Researcher: The surface this binder covers is mostly helical and rich in lysine and arginine. It belongs to a threonyl-tRNA synthetase editing domain-containing protein from Ectothiorhodospiraceae.

The target sequence is: MKLLMLHAERFGYRAQCAGDSGIAHPAHPPESSAAEAYPPALERSPSAGRVEAAVVVFVQVEGGDIERKARLVAKAARNIKWFAGKRSPSHIVLHSFAHLGGDSASPEAAEDILGHLARKIESKGCSVIQTPFGLSFALDIAIHEDPGAKVFKSI

The starting minibinder, 85 residues long, is: MKFKIKKMTIEELLALAEKYGAKVVEIDSEGIFFSLKGKLLDVSYGEAASDRIFKFEIEVIDENLNDSDEDADKDYELANKFLNQ

Predicted structure:
């Protein structure tokens, strides 16, 4: 499992649909403003939203991870708690991302492991947002300038 | 559920694990994972009490993450093997 942990002033996400050619399309018409493209907390949906003062975690679940999922969920939760512990984020965002350099697991395995990870983080009193699986996203991220704002872990 | 283990050395922890038939699954910089009776025992380093004595913490986890089917009394019973040593 690979983790890219980001300390973000802002994280915006909007689902896109793949066309017949495999080229991604917006899930809805292009927006004229950031608030319409990335709805704030009260208007946030699974497919589009904006989160302020977040810890954003890009997660690649790799081939073979399912065979050790209990250990991986425990290890991932510890790393995310360590990263978040200095920052008091409003939310922890879990975003499945198949392009962190490893061999990706099946979508089913990724969904299972990330579902368990989200529940484990929530059990520690954190608010978790999990972006939907199987979609492409337009992303808008403002990362803090501090030296520890971006941490990569391979576990 | 997490439990605090009485202060001990790593050697004492491994001896208790062997006594109860807990198998080492993984050792990392943060602790030791054991397998016992279909459970994953996540034993992490707590505060060091001295150079070689640690306040370990233990969490009992279902190996398949089927927490909805867990018996808390069984999990406590497994953890209790380490709590009062």
């Amino acid at each position: 499992m690979k983790l890219l942990m980001l300390h973000a002033e802002r994280f915006g996400y909007r689902a896109q649909c793949a066309g017949d050619s495999g080229i991604a399309h917006p899930a809805h018409p292009p927006e004229s403003s950031a608030a319409e493209a990335y709805p704030p907390a009260l208007e946030r949906s699974p497919s589009a939203g904006r989160v302020e003062a977040a810890v954003v975690v890009f997660v690649q679940v790799e081939g073979g991870d399912i065979e050790r999922k209990a250990r991986l969920v425990a290890k991932a939760a510890r790393n995310i708690k360590w990263f978040a512990g200095k920052r008091s984020p409003s939310h922890i965002v879990l975003h499945s991302f198949a392009h962190l350099g490893g061999d990706s697991a099946s979508p089913e395995a990724a969904e299972d492991i990330l579902g368990h990870l989200a529940r484990k983080i929530e059990s520690k009193g954190c608010s978790v947002i999990q972006t939907p699986f199987g979609l492409s996203f337009a992303l808008d991220i403002a990362i803090h300038e501090d030296p520890g704002a971006k941490v990569f872990k391979s576990i | 559920m997490k439990f605090k283990i009485k202060k001990m050395t790593i050697e004492e922890l491994l001896a208790l694990a062997e006594k109860y038939g807990a198998k080492v699954v993984e050792i990392d910089s943060e602790g030791i994972f054991f397998s016992l009776k279909g459970k994953l025992l996540d034993v992490s380093y707590g505060e060091a009490a001295s150079d070689r004595i640690f306040k370990f913490e233990i969490e009992v986890i279902d190996e398949n993450l089927n927490d909805s089917d867990e018996d808390a009394d069984k999990d406590y019973e497994l953890a209790n093997k380490f709590l009062n040593q």

How do they meet?

Modeller: Every structure and outcome here is a computed prediction, with no laboratory measurement behind it. The binder lays its strands against the target's helix around Arg71, Lys75 and Arg78. Its acidic residues form salt bridges, while Val25, Phe33, Leu40 and Leu65 provide nonpolar contact. Each design is compared with the baseline, the best one so far.

Researcher: What happens with Glu26Asp + Ile61Tyr + Leu65Asn in the binder?

Modeller: It scores far below the baseline, with no reliable binding pose. Strand residue Glu26 originally bridges to the target's Arg71 and Lys75, Ile61 grazes the target, and loop residue Leu65 rests on its Lys69, Ala70, Val73 and His116. Shorter reach, added bulk or lost nonpolar contact could each be responsible.

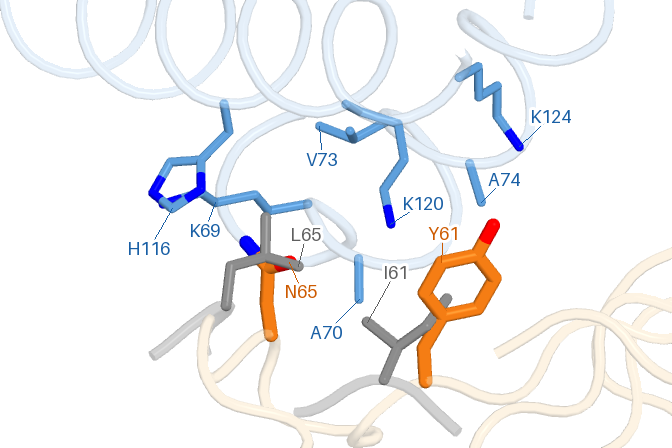
Leu65Asn and Ile61Tyr near target Ala70, Val73 and His116, with old side chains gray, new ones orange and target residues blue. Each close-up shows one of several predicted models, with close polar atoms joined by dashes; the text goes by what most predictions agree on, which may be fewer bonds.

Researcher: And Ser44Pro?

Modeller: It scores about level with the baseline, which stays. Ser44, in the fourth strand, has no lasting contact, whereas proline lies against the target's Arg78. The binder's Asp28 also gains a salt bridge to target Lys75, yet these additions bring no clear benefit.

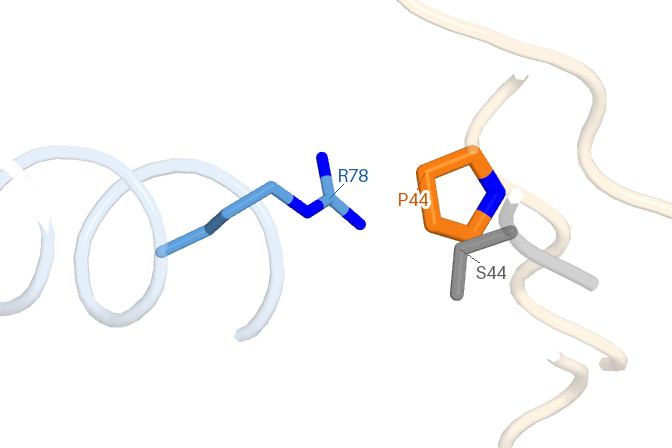
Ser44Pro beside target Arg78.

Researcher: How does Phe33Glu + Leu40His + Glu63Ser fare?

Modeller: That combination is computed to be strongly unfavorable, and its placement is uncertain. In the baseline, Phe33 covers the target's Arg71, Ala74 and Lys75, and Leu40, on the next strand, covers Ala70 and Arg71. Arginine and lysine have hydrocarbon stems, which polar replacements may suit poorly. The accompanying change at loop position 63 prevents firm attribution.

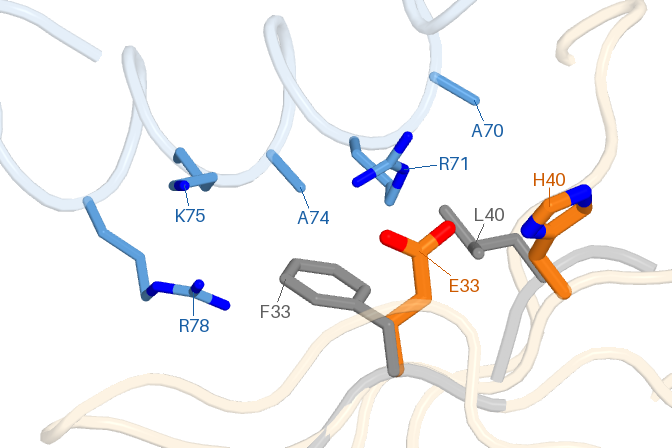
Phe33Glu and Leu40His overlaid on the baseline pose, with target Ala70, Arg71, Ala74 and Lys75.

Researcher: What about Lys2Ala + Val25Phe + Glu63Gln?

Modeller: A much weaker binder is expected, with no dependable pose. Alanine removes a positive charge near the target's Lys81 and Lys124, which should help in principle. However, Val25 sits against target Arg71, where a phenyl ring may be too large. Glu63 only brushes target Ala70, though its change could also contribute.

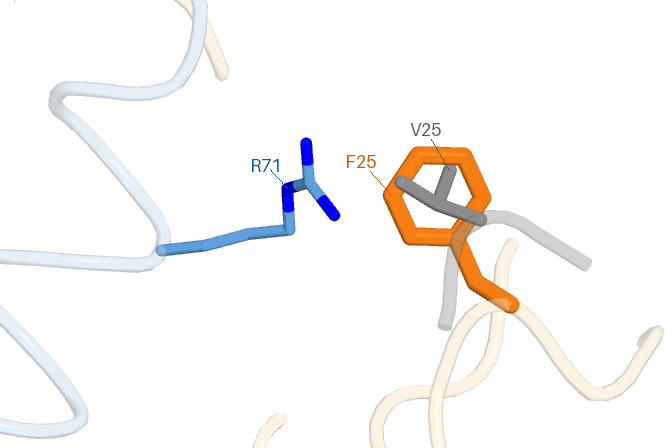
Val25Phe beside target Arg71.

Researcher: What does Val25Ile + Phe33Leu + Leu40Phe do?

Modeller: It scores far below the baseline and finds no convincing pose. All three original strand residues touch the target's Arg71, and all three replacements remain hydrophobic. I infer that shape matters in this cluster as well as nonpolar character.

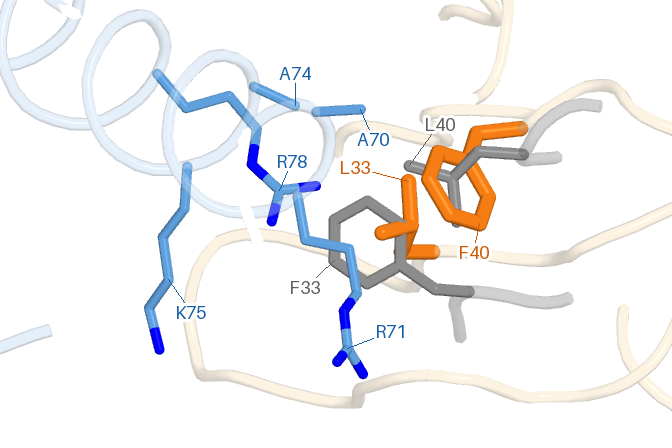
Phe33Leu and Leu40Phe with target Ala70, Arg71, Ala74 and Lys75.

Researcher: And Glu26Asp + Leu40Gln + Leu65Arg?

Modeller: The result is computed to be highly unfavorable, without a trustworthy pose. Aspartate shortens the acid that reaches the target's Arg71 and Lys75, and glutamine puts a polar group where leucine covers Ala70. Arginine brings positive charge to the loop beside target Lys69. Any of these might disrupt the fit.

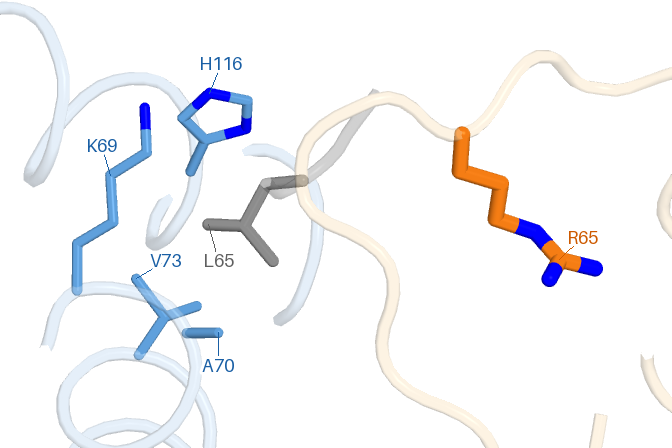
Leu65Arg overlaid on the baseline pose, with target Lys69, Ala70, Val73 and His116.

Researcher: How about Ser44Pro + Glu63Pro + Tyr76Glu?

Modeller: This design scores above the baseline and replaces it. Pro44 meets target Arg78 and Asp28 pairs with target Lys75, but both happen with Ser44Pro alone, for no gain. Pro63 still only brushes target Ala70, and position 76, in the binder's second helix, has no steady contact before or after. A stiffer loop or a more negative binder might help, but their shares can't be separated.

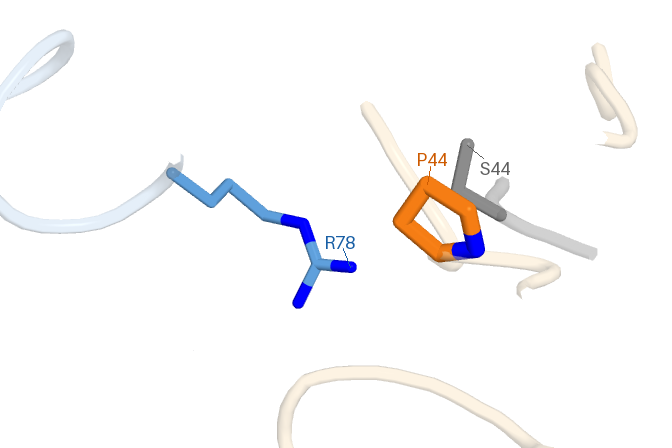
Ser44Pro with target Arg78.

Researcher: What comes of Phe33Gln + Leu40Tyr + Leu65Asn?

Modeller: It is expected to be a far weaker binder. Gln33 hydrogen-bonds to the target's Arg71, including its backbone, but loses phenylalanine's contact with Ala74 and Lys75. Tyr40 keeps Arg71 and loses Ala70, while Asn65 holds none of leucine's contacts. The hydrogen bonds, and new packing by the binder's Asp42 and Ile61, apparently cannot compensate.

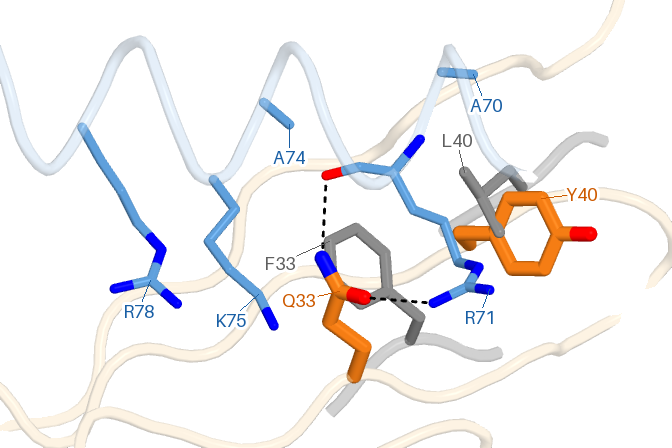
Phe33Gln and Leu40Tyr with target Ala70, Arg71, Ala74 and Lys75.

Researcher: And Glu26Ser?

Modeller: That change is computed to be very unfavorable, leaving no reliable pose. Serine is short and neutral, so it cannot reproduce glutamate's salt bridges to the target's Arg71 and Lys75. As this is the only change, it suggests that those bridges anchor the binder.

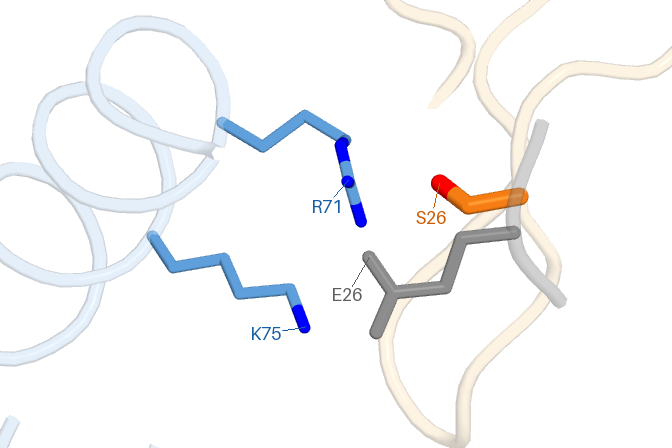
Glu26Ser overlaid on the baseline pose, with target Arg71 and Lys75.

Researcher: What is the effect of Tyr20Leu?

Modeller: It is computed to be favorable and joins the baseline. Position 20 is in the binder's first helix, and neither residue there makes steady contact with the target. Leucine favors helices and might support the fold, but the interface contacts don't explain the gain.

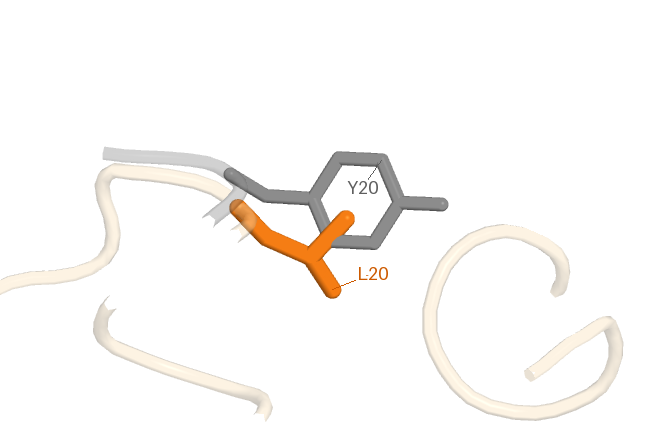
Tyr20Leu, with no target residue close enough to be drawn.

Researcher: How does Asp28Ser + Phe33Gln + Leu40Ser compare?

Modeller: It scores far below the baseline, and no pose is convincing. The changes remove the acid paired with the target's Lys75 and make two nonpolar contacts with its Arg71 polar. Charge pairing and packing probably both suffer.

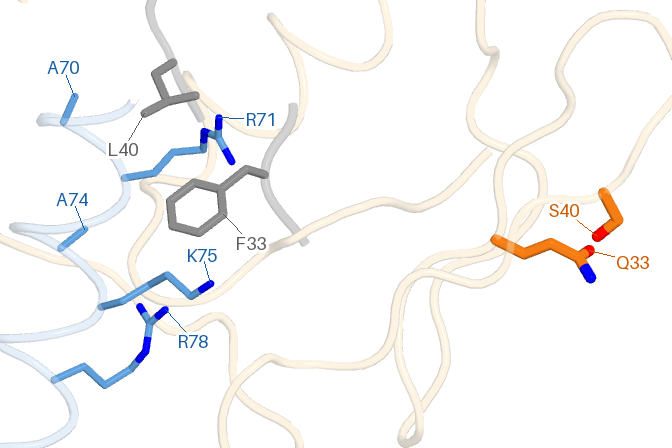
Phe33Gln and Leu40Ser overlaid on the baseline pose, with target Ala70, Arg71 and Lys75.

Researcher: And Phe33Ile + Leu36Ala + Asn84Ala?

Modeller: Predicted binding is much weaker. Of phenylalanine's target partners, Ile33 keeps Lys75 but loses Arg71 and Ala74, while the binder's Glu26 adds packing against Lys75. Positions 36 and 84 have no stable target contact either way. Losing the broad ring is a plausible cause, though the alanines could affect the fold.

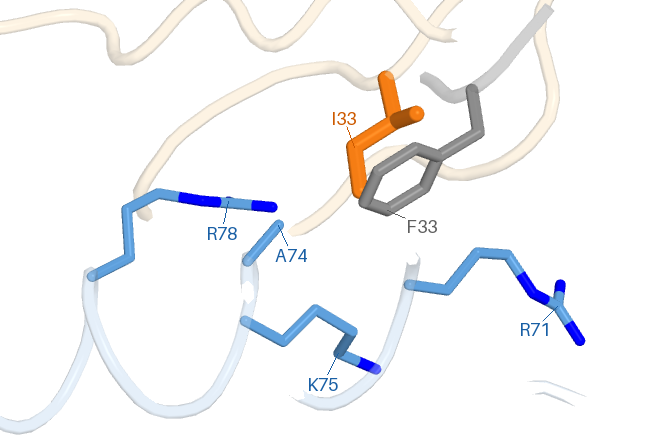
Phe33Ile with target Arg71, Ala74 and Lys75.

Researcher: What about Glu30Met?

Modeller: It scores below the baseline. In its loop, Glu30 forms a salt bridge with the target's Arg78 and a hydrogen bond with Asn79. Methionine instead lies against both of those and Trp82. The binder's Glu26 gains packing on target Lys75, but Asp28 loses its bridge to that lysine. The polar pairings seem worth more than the added packing.

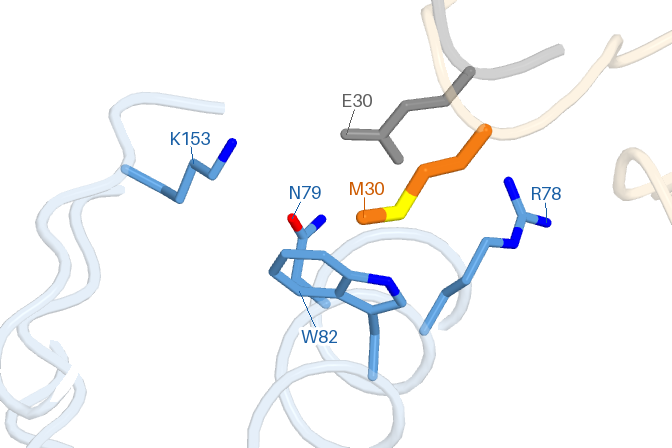
Glu30Met with target Arg78, Asn79 and Trp82.

Researcher: And Glu26Val?

Modeller: This is expected to be a much weaker binder, with no dependable placement. Valine generally suits strands, but offers no charge to the target's Arg71 and Lys75. Together with the serine result, that points to a need for the acid.

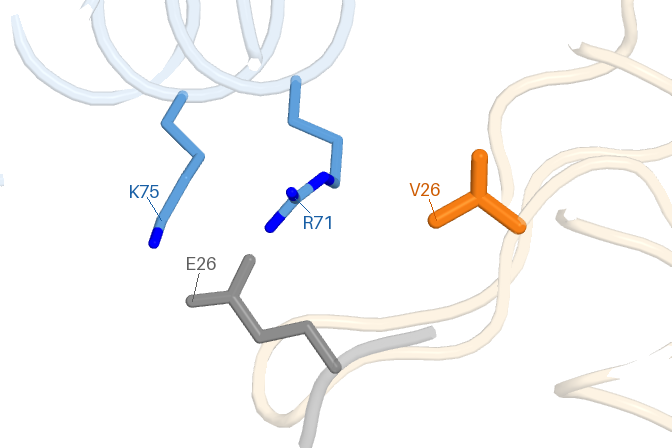
Glu26Val overlaid on the baseline pose, with target Arg71 and Lys75.

Researcher: What does Glu59Lys do?

Modeller: It is computed to be unfavorable. Glu59, in the fifth strand, pairs with the target's Lys120. Lysine gives that up and sits near target Lys124, where repulsion is likely. The binder's Glu26 gains a bridge to target Arg68, and its Lys2 is no longer near Lys124, but these evidently don't offset the reversal.

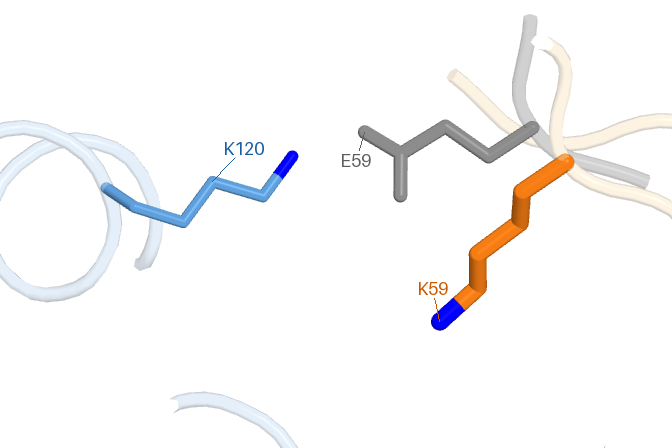
Glu59Lys with target Lys120.

Researcher: How does Ile5Leu + Ala49Val + Ile58Val fare?

Modeller: It scores above the baseline, so all three changes carry forward. Positions 5 and 49 are in loops and 58 is in a strand, and none has steady target contact before or after. They may adjust the binder's own packing, but the contacts offer no explanation and no single change can be credited.

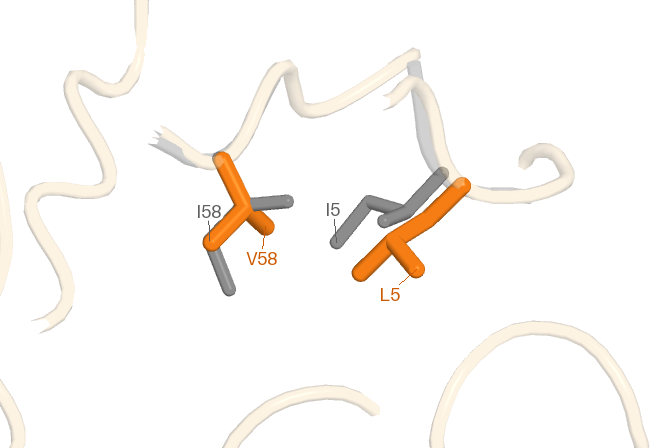
Ile5Leu and Ile58Val, with no target residue close enough to be drawn.

Researcher: And Pro63Gly?

Modeller: That design scores far below the baseline. Both residues merely graze the target's Ala70, so direct contact doesn't account for it. Proline restricts the backbone and glycine frees it, which may loosen the loop carrying the binder's Leu65.

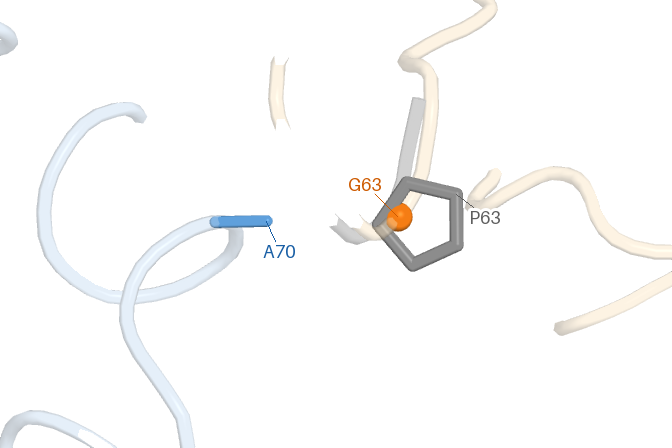
Pro63Gly beside target Ala70.

Researcher: What about Glu26Trp + Phe33Lys + Glu59Asp?

Modeller: The set is computed to be strongly unfavorable, with no credible pose. Tryptophan removes the acid serving the target's Arg71 and Lys75, and lysine puts positive charge where the ring covers those same residues. Aspartate shortens the reach toward target Lys120. Their individual costs are unresolved.

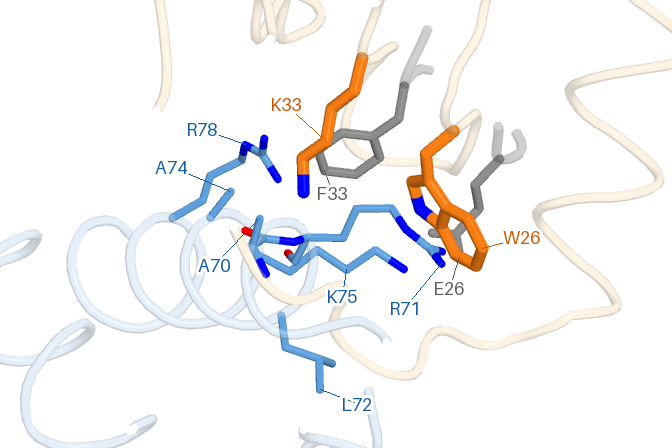
Glu26Trp and Phe33Lys overlaid on the baseline pose, with target Arg71, Ala74 and Lys75.

Researcher: Which design is best overall?

Modeller: The one carrying Ile5Leu + Tyr20Leu + Ser44Pro + Ala49Val + Ile58Val + Glu63Pro + Tyr76Glu. It scores far above the start, and its interface is predicted with confidence.

Its sequence is: MKFKLKKMTIEELLALAEKLGAKVVEIDSEGIFFSLKGKLLDVPYGEAVSDRIFKFEVEVIDPNLNDSDEDADKDEELANKFLNQ

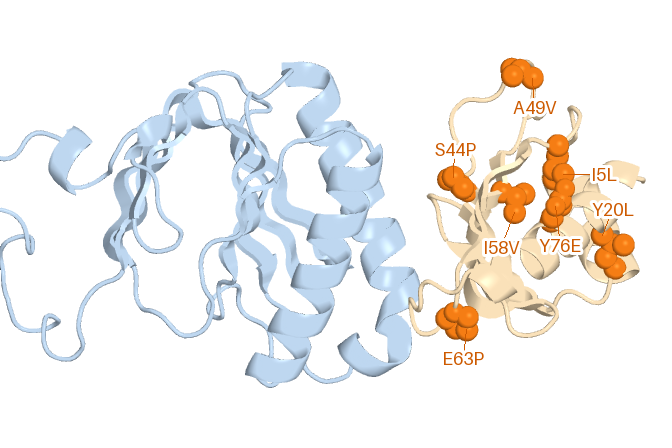
The final complex, with the target pale blue, the binder pale orange and side chains that differ from the start as orange spheres.

Researcher: So what does this target want from a binder?

Modeller: The predictions favor a close-fitting nonpolar patch bordered by acids. The binder's Val25, Phe33 and Leu40 cover the target around Arg71, and Leu65 covers Lys69, Ala70, Val73 and His116. Every design altering these scores far lower, although always with several changes at once.

Among the acids, Glu26 has the strongest support, bridging to target Arg71 and Lys75. Glu59 pairs with target Lys120, Asp28 with Lys75 and Asp42 with Arg78. Glutamate is also preferred to methionine at binder position 30, though it isn't among the final design's main contacts. Proline is favored at 63, presumably for a firm loop, and the gains come largely from positions with little or no target contact.

The predictions argue against removing the acid at 26, placing positive charge at 59, putting glycine at 63, and reshaping the nonpolar patch or making it polar.